User: The target is thymine-DNA glycosylase from Candidatus Bathyarchaeota archaeon.

Target sequence: MDILRKEFPRPKWITPIKDPFETLIITIISQNTNDRNTARAFEKLSNAFQIAPQALANAETTEIEECLKVAGLYRNKAKVIKEVSRIILEDLGGSLEKILNMPLDEARRALMQLPGVGAKTADVVLLFAAKKPTIPVDTHVNRVSKRLGLAPVDGDYEKVRKALQRLYPPEDYLDAHIFLILLGRKFCRARNPLCRQCPVSSLCPSRKV

Starting minibinder: NKFEPMTMDERLDVMDELIDKAEKGDKKAEKDMKILARTMIKQMPADFSFSLITFLLQFFKEVLQ

Advisor: Every structure and binding outcome discussed here is computed, not measured.

User: The first round changes the binder's third helix: leucine 56 to isoleucine, leucine 57 to aspartate and phenylalanine 59 to methionine. What happens?

Advisor: The variant comes out far behind in the prediction, with no reliable placement on the target. In the starting design, our baseline, Leu56 and Phe59 touch target Trp13, while Leu57 rests against target Ile26, Ala39 and Phe42. A charge in that greasy patch is probably costly, though no substitution is isolated.

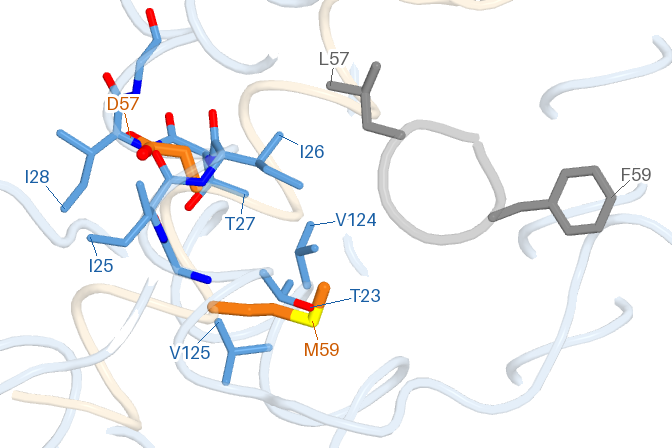
Phenylalanine 59 to methionine and leucine 57 to aspartate, overlaid on the earlier pose near target Ile26 and Val124, with old side chains gray, new ones orange and target residues blue. The close-ups each come from a single predicted structure, whose polar contacts are dashed; the discussion ignores those that don't recur across predictions.

User: What about serine 49 to alanine, in the loop before that helix?

Advisor: It is a far poorer predicted binder, lacking a dependable pose. Binder Ser49 hydrogen-bonds to target Asp35 through its backbone, which alanine could also do, so that contact doesn't explain the result. The lost hydroxyl may matter.

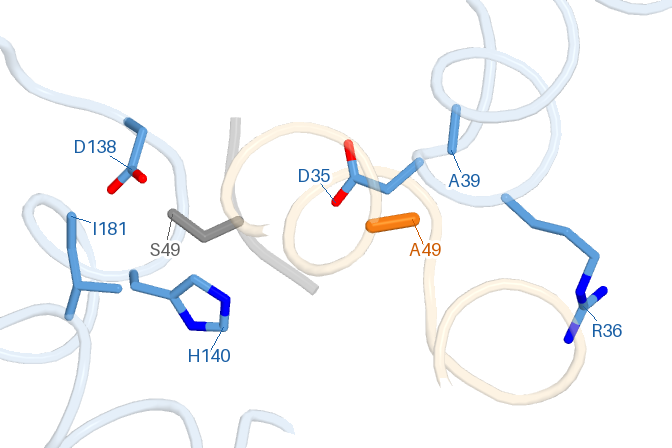
Serine 49 to alanine, overlaid on the earlier pose near target Asp35, Asp138 and His140.

User: And alanine 46 to leucine, in the same loop?

Advisor: The prediction is about level, so the baseline stays. Leucine keeps alanine's contact with target Asn34 and its backbone bond to Asp35. It also reaches target Arg36, but binder Pro45 loses its backbone bond to that residue.

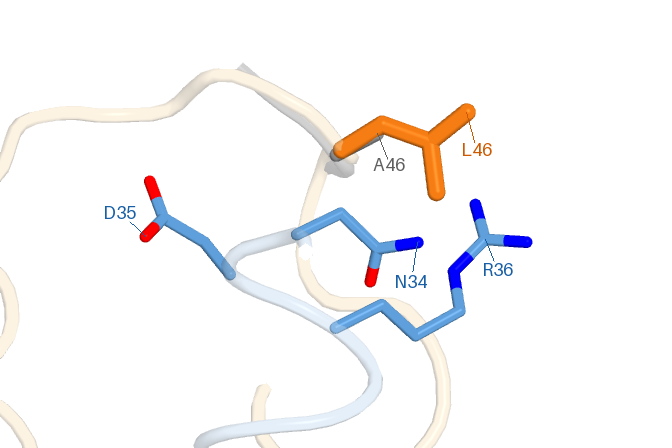
Alanine 46 to leucine beside target Asn34, Asp35 and Arg36.

User: Next are isoleucine 19 to leucine, phenylalanine 59 to leucine and glutamate 62 to leucine.

Advisor: These fall far behind in the prediction, and the binder finds no settled position. In the baseline, Ile19 and Phe59 lie against target Trp13, and Glu62 forms a salt bridge with target Lys18. Leucine would reshape the hydrophobic contacts and remove the charge pair; either could contribute.

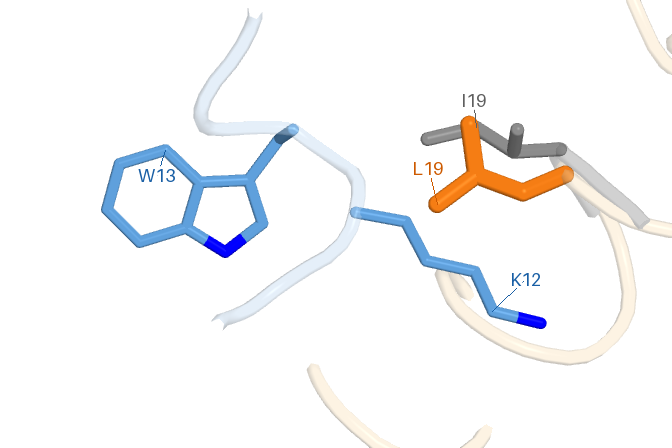
Isoleucine 19 to leucine, overlaid on the earlier pose near target Lys12 and Trp13.

User: How about aspartate 9 to serine, leucine 52 to tyrosine and leucine 57 to methionine?

Advisor: Predicted binding is much poorer, without a trustworthy pose. Serine cannot reproduce binder Asp9's salt bridge to target Arg185, and tyrosine may be too bulky where Leu52 meets target Trp13 and Ile181. Methionine's share is unknown.

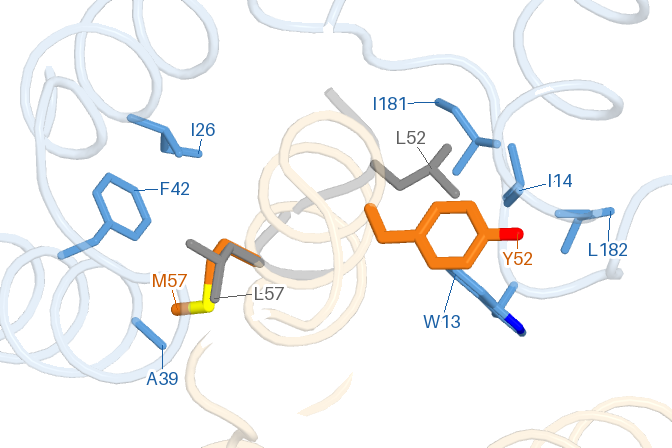
Leucine 52 to tyrosine and leucine 57 to methionine among target Trp13, Ile26, Phe42 and Ile181.

User: What of leucine 12 to serine, aspartate 20 to asparagine and isoleucine 41 to threonine, in the first and second helices?

Advisor: This set also lands far behind in the prediction, its placement uncertain. Binder Leu12 touches target Trp13, Asp20 pairs with target Lys12, and Ile41 leans on target Glu43. Losing hydrophobic surface and a charge together plausibly explains it.

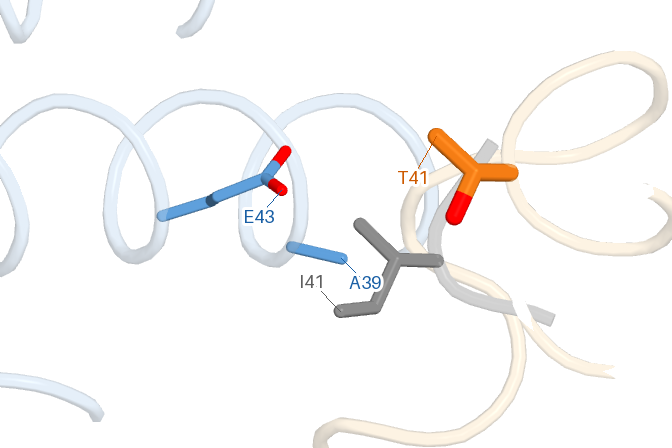
Isoleucine 41 to threonine, overlaid on the earlier pose near target Ala39 and Glu43.

User: And phenylalanine 55 to glutamine, in the third helix?

Advisor: That is a better predicted binder and becomes the baseline. The ring touched target Trp13, Ile14, Thr15, Ile17 and Phe128; glutamine keeps only Ile17 and Phe128. Meanwhile, binder Phe50 gains target Thr121 and Ser51 gains Val124, although Gln58 loses Ile17. A slimmer side chain may let the helix seat differently.

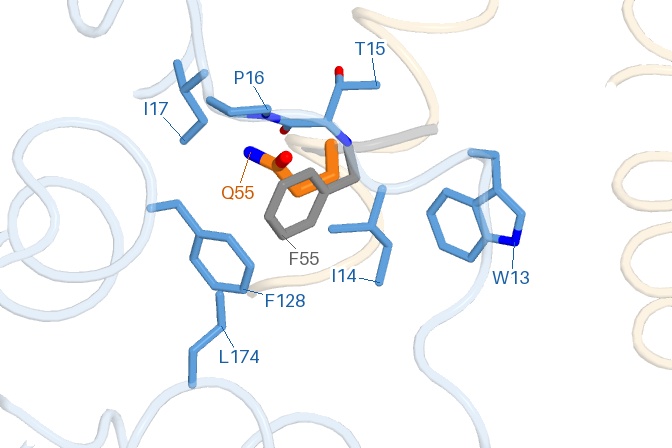
Phenylalanine 55 to glutamine near target Trp13, Ile17 and Phe128.

User: Then come alanine 46 to asparagine, serine 51 to methionine and threonine 54 to leucine.

Advisor: Together they come out far behind in the prediction. Asn46 keeps alanine's contacts. Met51 stretches to target Lys120, Pro136, Asp138 and Ile181 but gives up serine's hydrogen bond to His177, and Leu54 adds target Val124. Hydrogen bonds from binder Ser49 to target Asp138 and from binder Asp16 to target Trp13 also vanish. The larger residues may displace the helix at the expense of polar contacts.

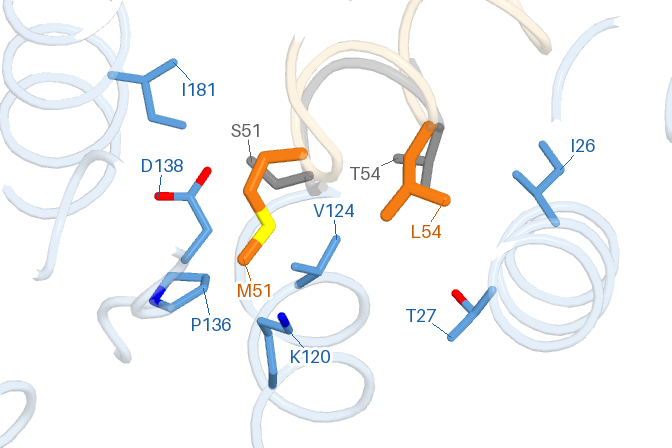
Serine 51 to methionine and threonine 54 to leucine near target Ile26, Val124 and Asp138.

User: What about aspartate 9 to glutamate, methionine 44 to glutamate and glutamine 55 to phenylalanine?

Advisor: The result is a much poorer predicted binder with no convincing pose. Binder Met44 lies against target Asp35, Arg36 and Ala39, where glutamate might be repelled by the aspartate. But the round also lengthens the partner of target Arg185 and undoes the previous gain, so the cause is unresolved.

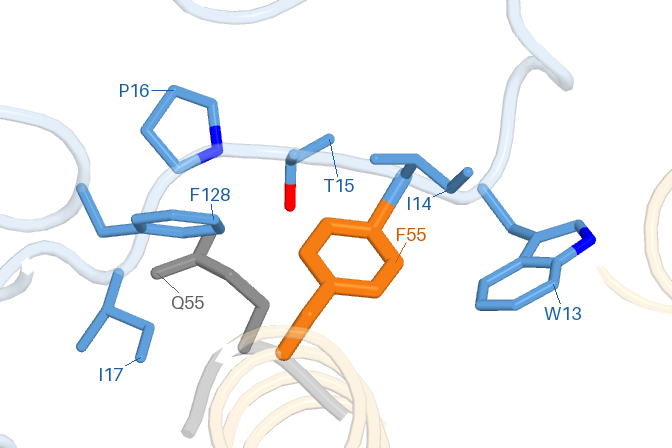
Glutamine 55 to phenylalanine near target Trp13, Ile17 and Phe128.

User: Now methionine 15 to leucine, phenylalanine 48 to methionine and serine 49 to asparagine?

Advisor: This variant comes out ahead in the prediction, and all three carry forward. Leu15 touches target Trp13, whereas methionine had no steady contact. Met48 keeps backbone bonds to target Asp35 and Arg185 but loses Trp13 and His140. Asn49 retains serine's bonds to target Asp35 and Asp138, adds one to His140 and touches Ile181. Its amide, both donor and acceptor, seems suited to this polar site, though credit belongs to the group.

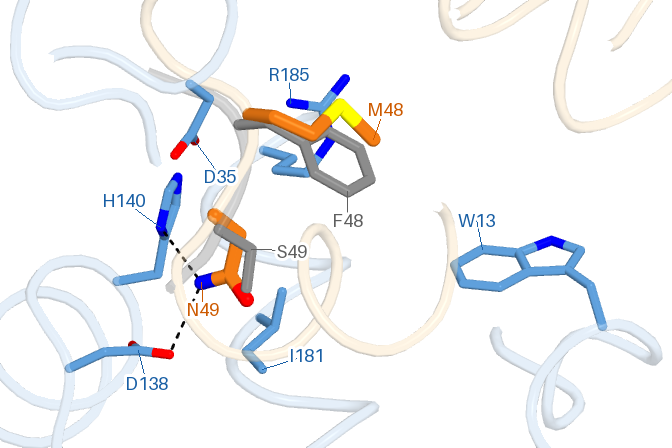
Phenylalanine 48 to methionine and serine 49 to asparagine near target Asp35, Asp138, His140 and Arg185.

User: How do leucine 12 to alanine, leucine 56 to arginine and lysine 61 to glutamine fare?

Advisor: They make a far poorer predicted binder that cannot be placed reliably. Both leucines cover target Trp13, and binder Lys61 pairs with target Glu22. The substitutions probably weaken that hydrophobic cover, and glutamine cannot form the salt bridge.

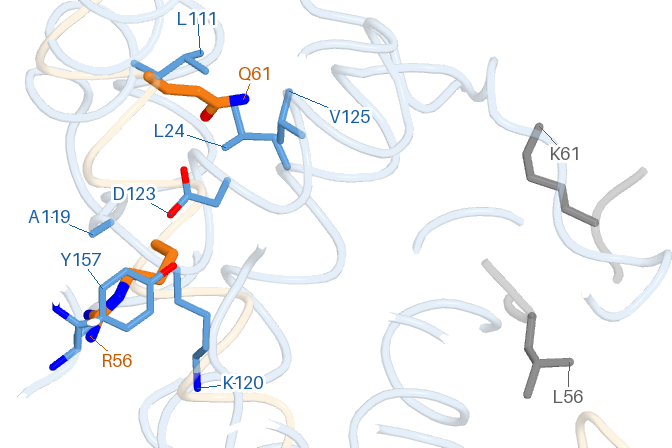
Lysine 61 to glutamine and leucine 56 to arginine, overlaid on the earlier pose near target Lys120, Asp123 and Glu158.

User: And alanine 46 to glutamine?

Advisor: Predicted binding is essentially unchanged, so alanine stays. Like leucine earlier, glutamine keeps target Asn34 and the backbone bond to Asp35 while adding Arg36. The backbone seems to matter more here than the side chain.

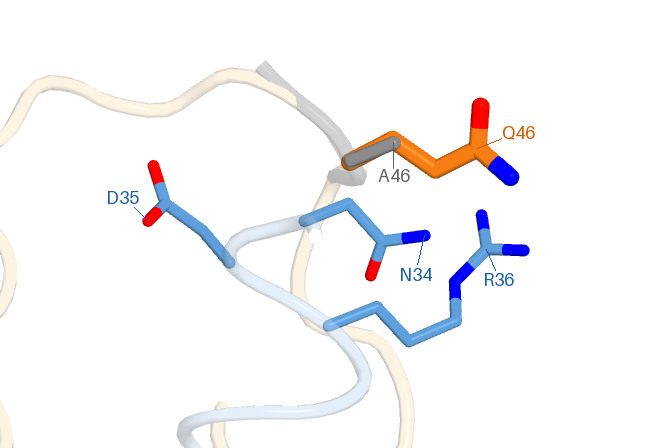
Alanine 46 to glutamine beside target Asn34, Asp35 and Arg36.

User: Suppose alanine 46 to glutamine comes with methionine 44 to lysine and phenylalanine 59 to lysine.

Advisor: Then the design drops far behind in the prediction and has no stable pose. Gln46 was neutral alone, so suspicion falls on the lysines. One would bring positive charge beside target Arg36, and the other removes an aromatic partner of target Trp13.

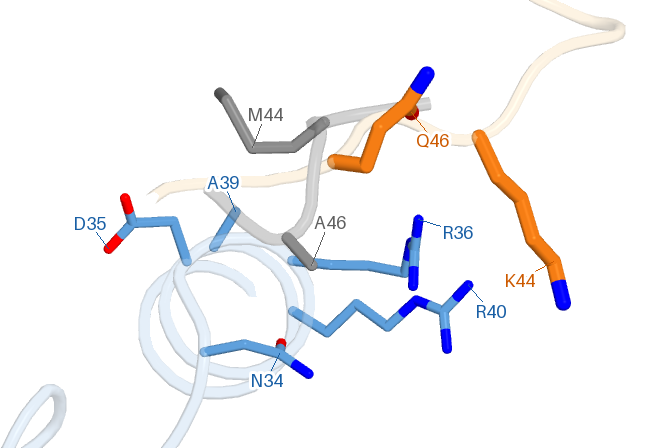
Methionine 44 to lysine and alanine 46 to glutamine, overlaid on the earlier pose near target Asp35, Arg36 and Arg40.

User: What does lysine 61 to arginine do, late in the third helix?

Advisor: It roughly ties the baseline in the prediction and is not kept. Arginine preserves the salt bridge to target Glu22 and the contacts with Phe42 and Ser46, while binder Leu57 loses target Thr38. Either long, positive side chain appears to serve.

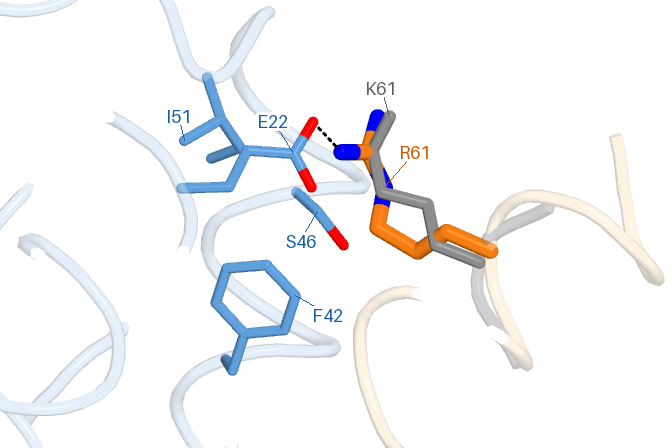
Lysine 61 to arginine near target Glu22, Phe42 and Ser46.

User: And aspartate 9 to tyrosine, isoleucine 19 to aspartate and leucine 56 to isoleucine?

Advisor: The prediction puts this far behind, with no credible pose. Tyrosine forfeits the salt bridge to target Arg185, aspartate puts charge where Ile19 meets target Trp13, and isoleucine reshapes another contact with that ring. Any of these might be responsible.

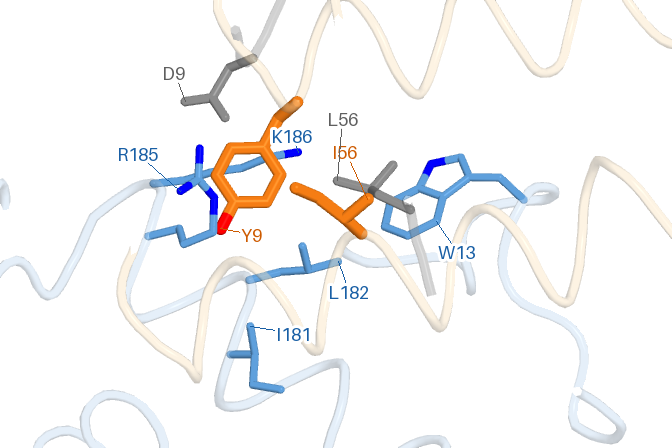
Aspartate 9 to tyrosine and leucine 56 to isoleucine, overlaid on the earlier pose near target Trp13 and Arg185.

User: What about lysine 2 to proline, aspartate 16 to glutamate and glutamate 62 to arginine?

Advisor: These give a better predicted binder and form the new baseline. Position 2 has no steady target contact before or after. Glu16 keeps the bond to target Lys12's backbone and, being longer, also touches Pro11 and hydrogen-bonds to Trp13. Glu62 only grazed target Lys18, whereas Arg62 forms a salt bridge with target Glu22. These new contacts plausibly help, but neither substitution is tested alone.

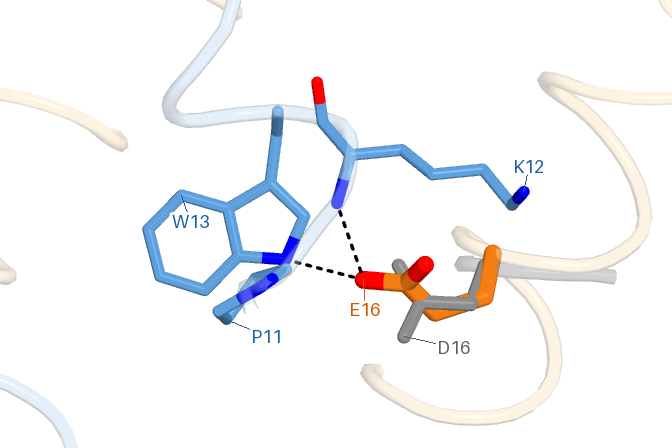
Aspartate 16 to glutamate beside target Pro11, Lys12 and Trp13.

User: And glutamine 55 to phenylalanine by itself?

Advisor: It comes out behind in the prediction, so glutamine remains. The ring adds target Ile17 and Leu174 but loses glutamine's hydrogen bond to Lys18. Binder Phe50 shifts from target Lys120 and Thr121 toward Ile26 and Ser30, and Thr54 loses target Ile26. As in the earlier comparison, the bulkier residue seems to alter how the helix sits.

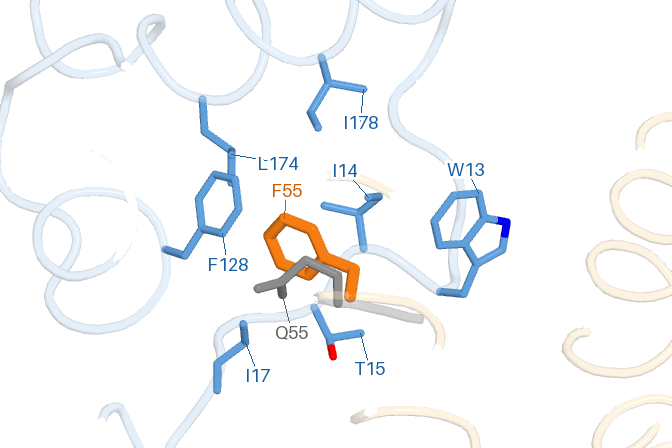
Glutamine 55 to phenylalanine near target Trp13, Ile17, Phe128 and Leu174.

User: Which design is best overall?

Advisor: The current baseline, which carries Pro2, Leu15, Glu16, Met48, Asn49, Gln55 and Arg62. It is a far better predicted binder than the start, with a confidently modelled interface.

Final sequence: NPFEPMTMDERLDVLEELIDKAEKGDKKAEKDMKILARTMIKQMPADMNFSLITQLLQFFKRVLQ

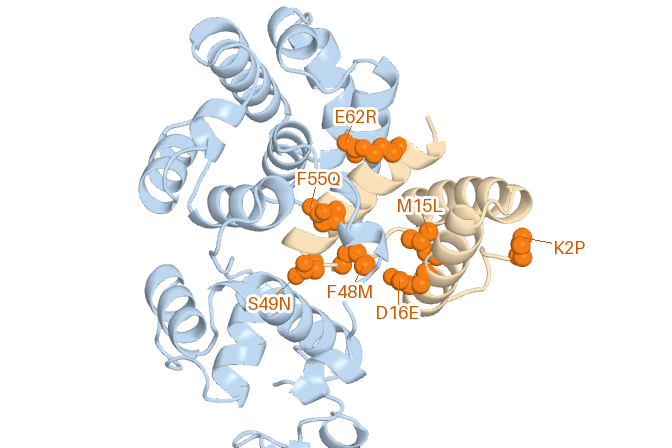
The final complex, with the target pale blue, the binder pale orange and side chains that differ from the start as orange spheres.

User: What does this target want from a binder?

Advisor: The predictions favor hydrophobic side chains around target Trp13, supplied by binder positions 12, 15, 19, 52, 56 and 59. The best design also keeps Leu57 against target Ile26 and Phe42, Phe50 against Val124, and Met44 beside Arg36.

Polar partners are favored nearby: binder Asp9 for target Arg185, Glu16 and Asp20 around target Lys12, and positive residues at 61 and 62 for target Glu22. The binder's loop holds target Asp35 through its backbone, tolerating several side chains at 46, while Asn49 bonds to target Asp138 and His140. Small Ser51 reaches target His177, and glutamine is preferred to phenylalanine at 55.

The predictions argue against alanine at 49, charges at the hydrophobic positions, lost salt bridges at 9, 20 and 61, and extra bulk at 51 and 54. Apart from the first, those warnings come from combined substitutions, so each is tentative.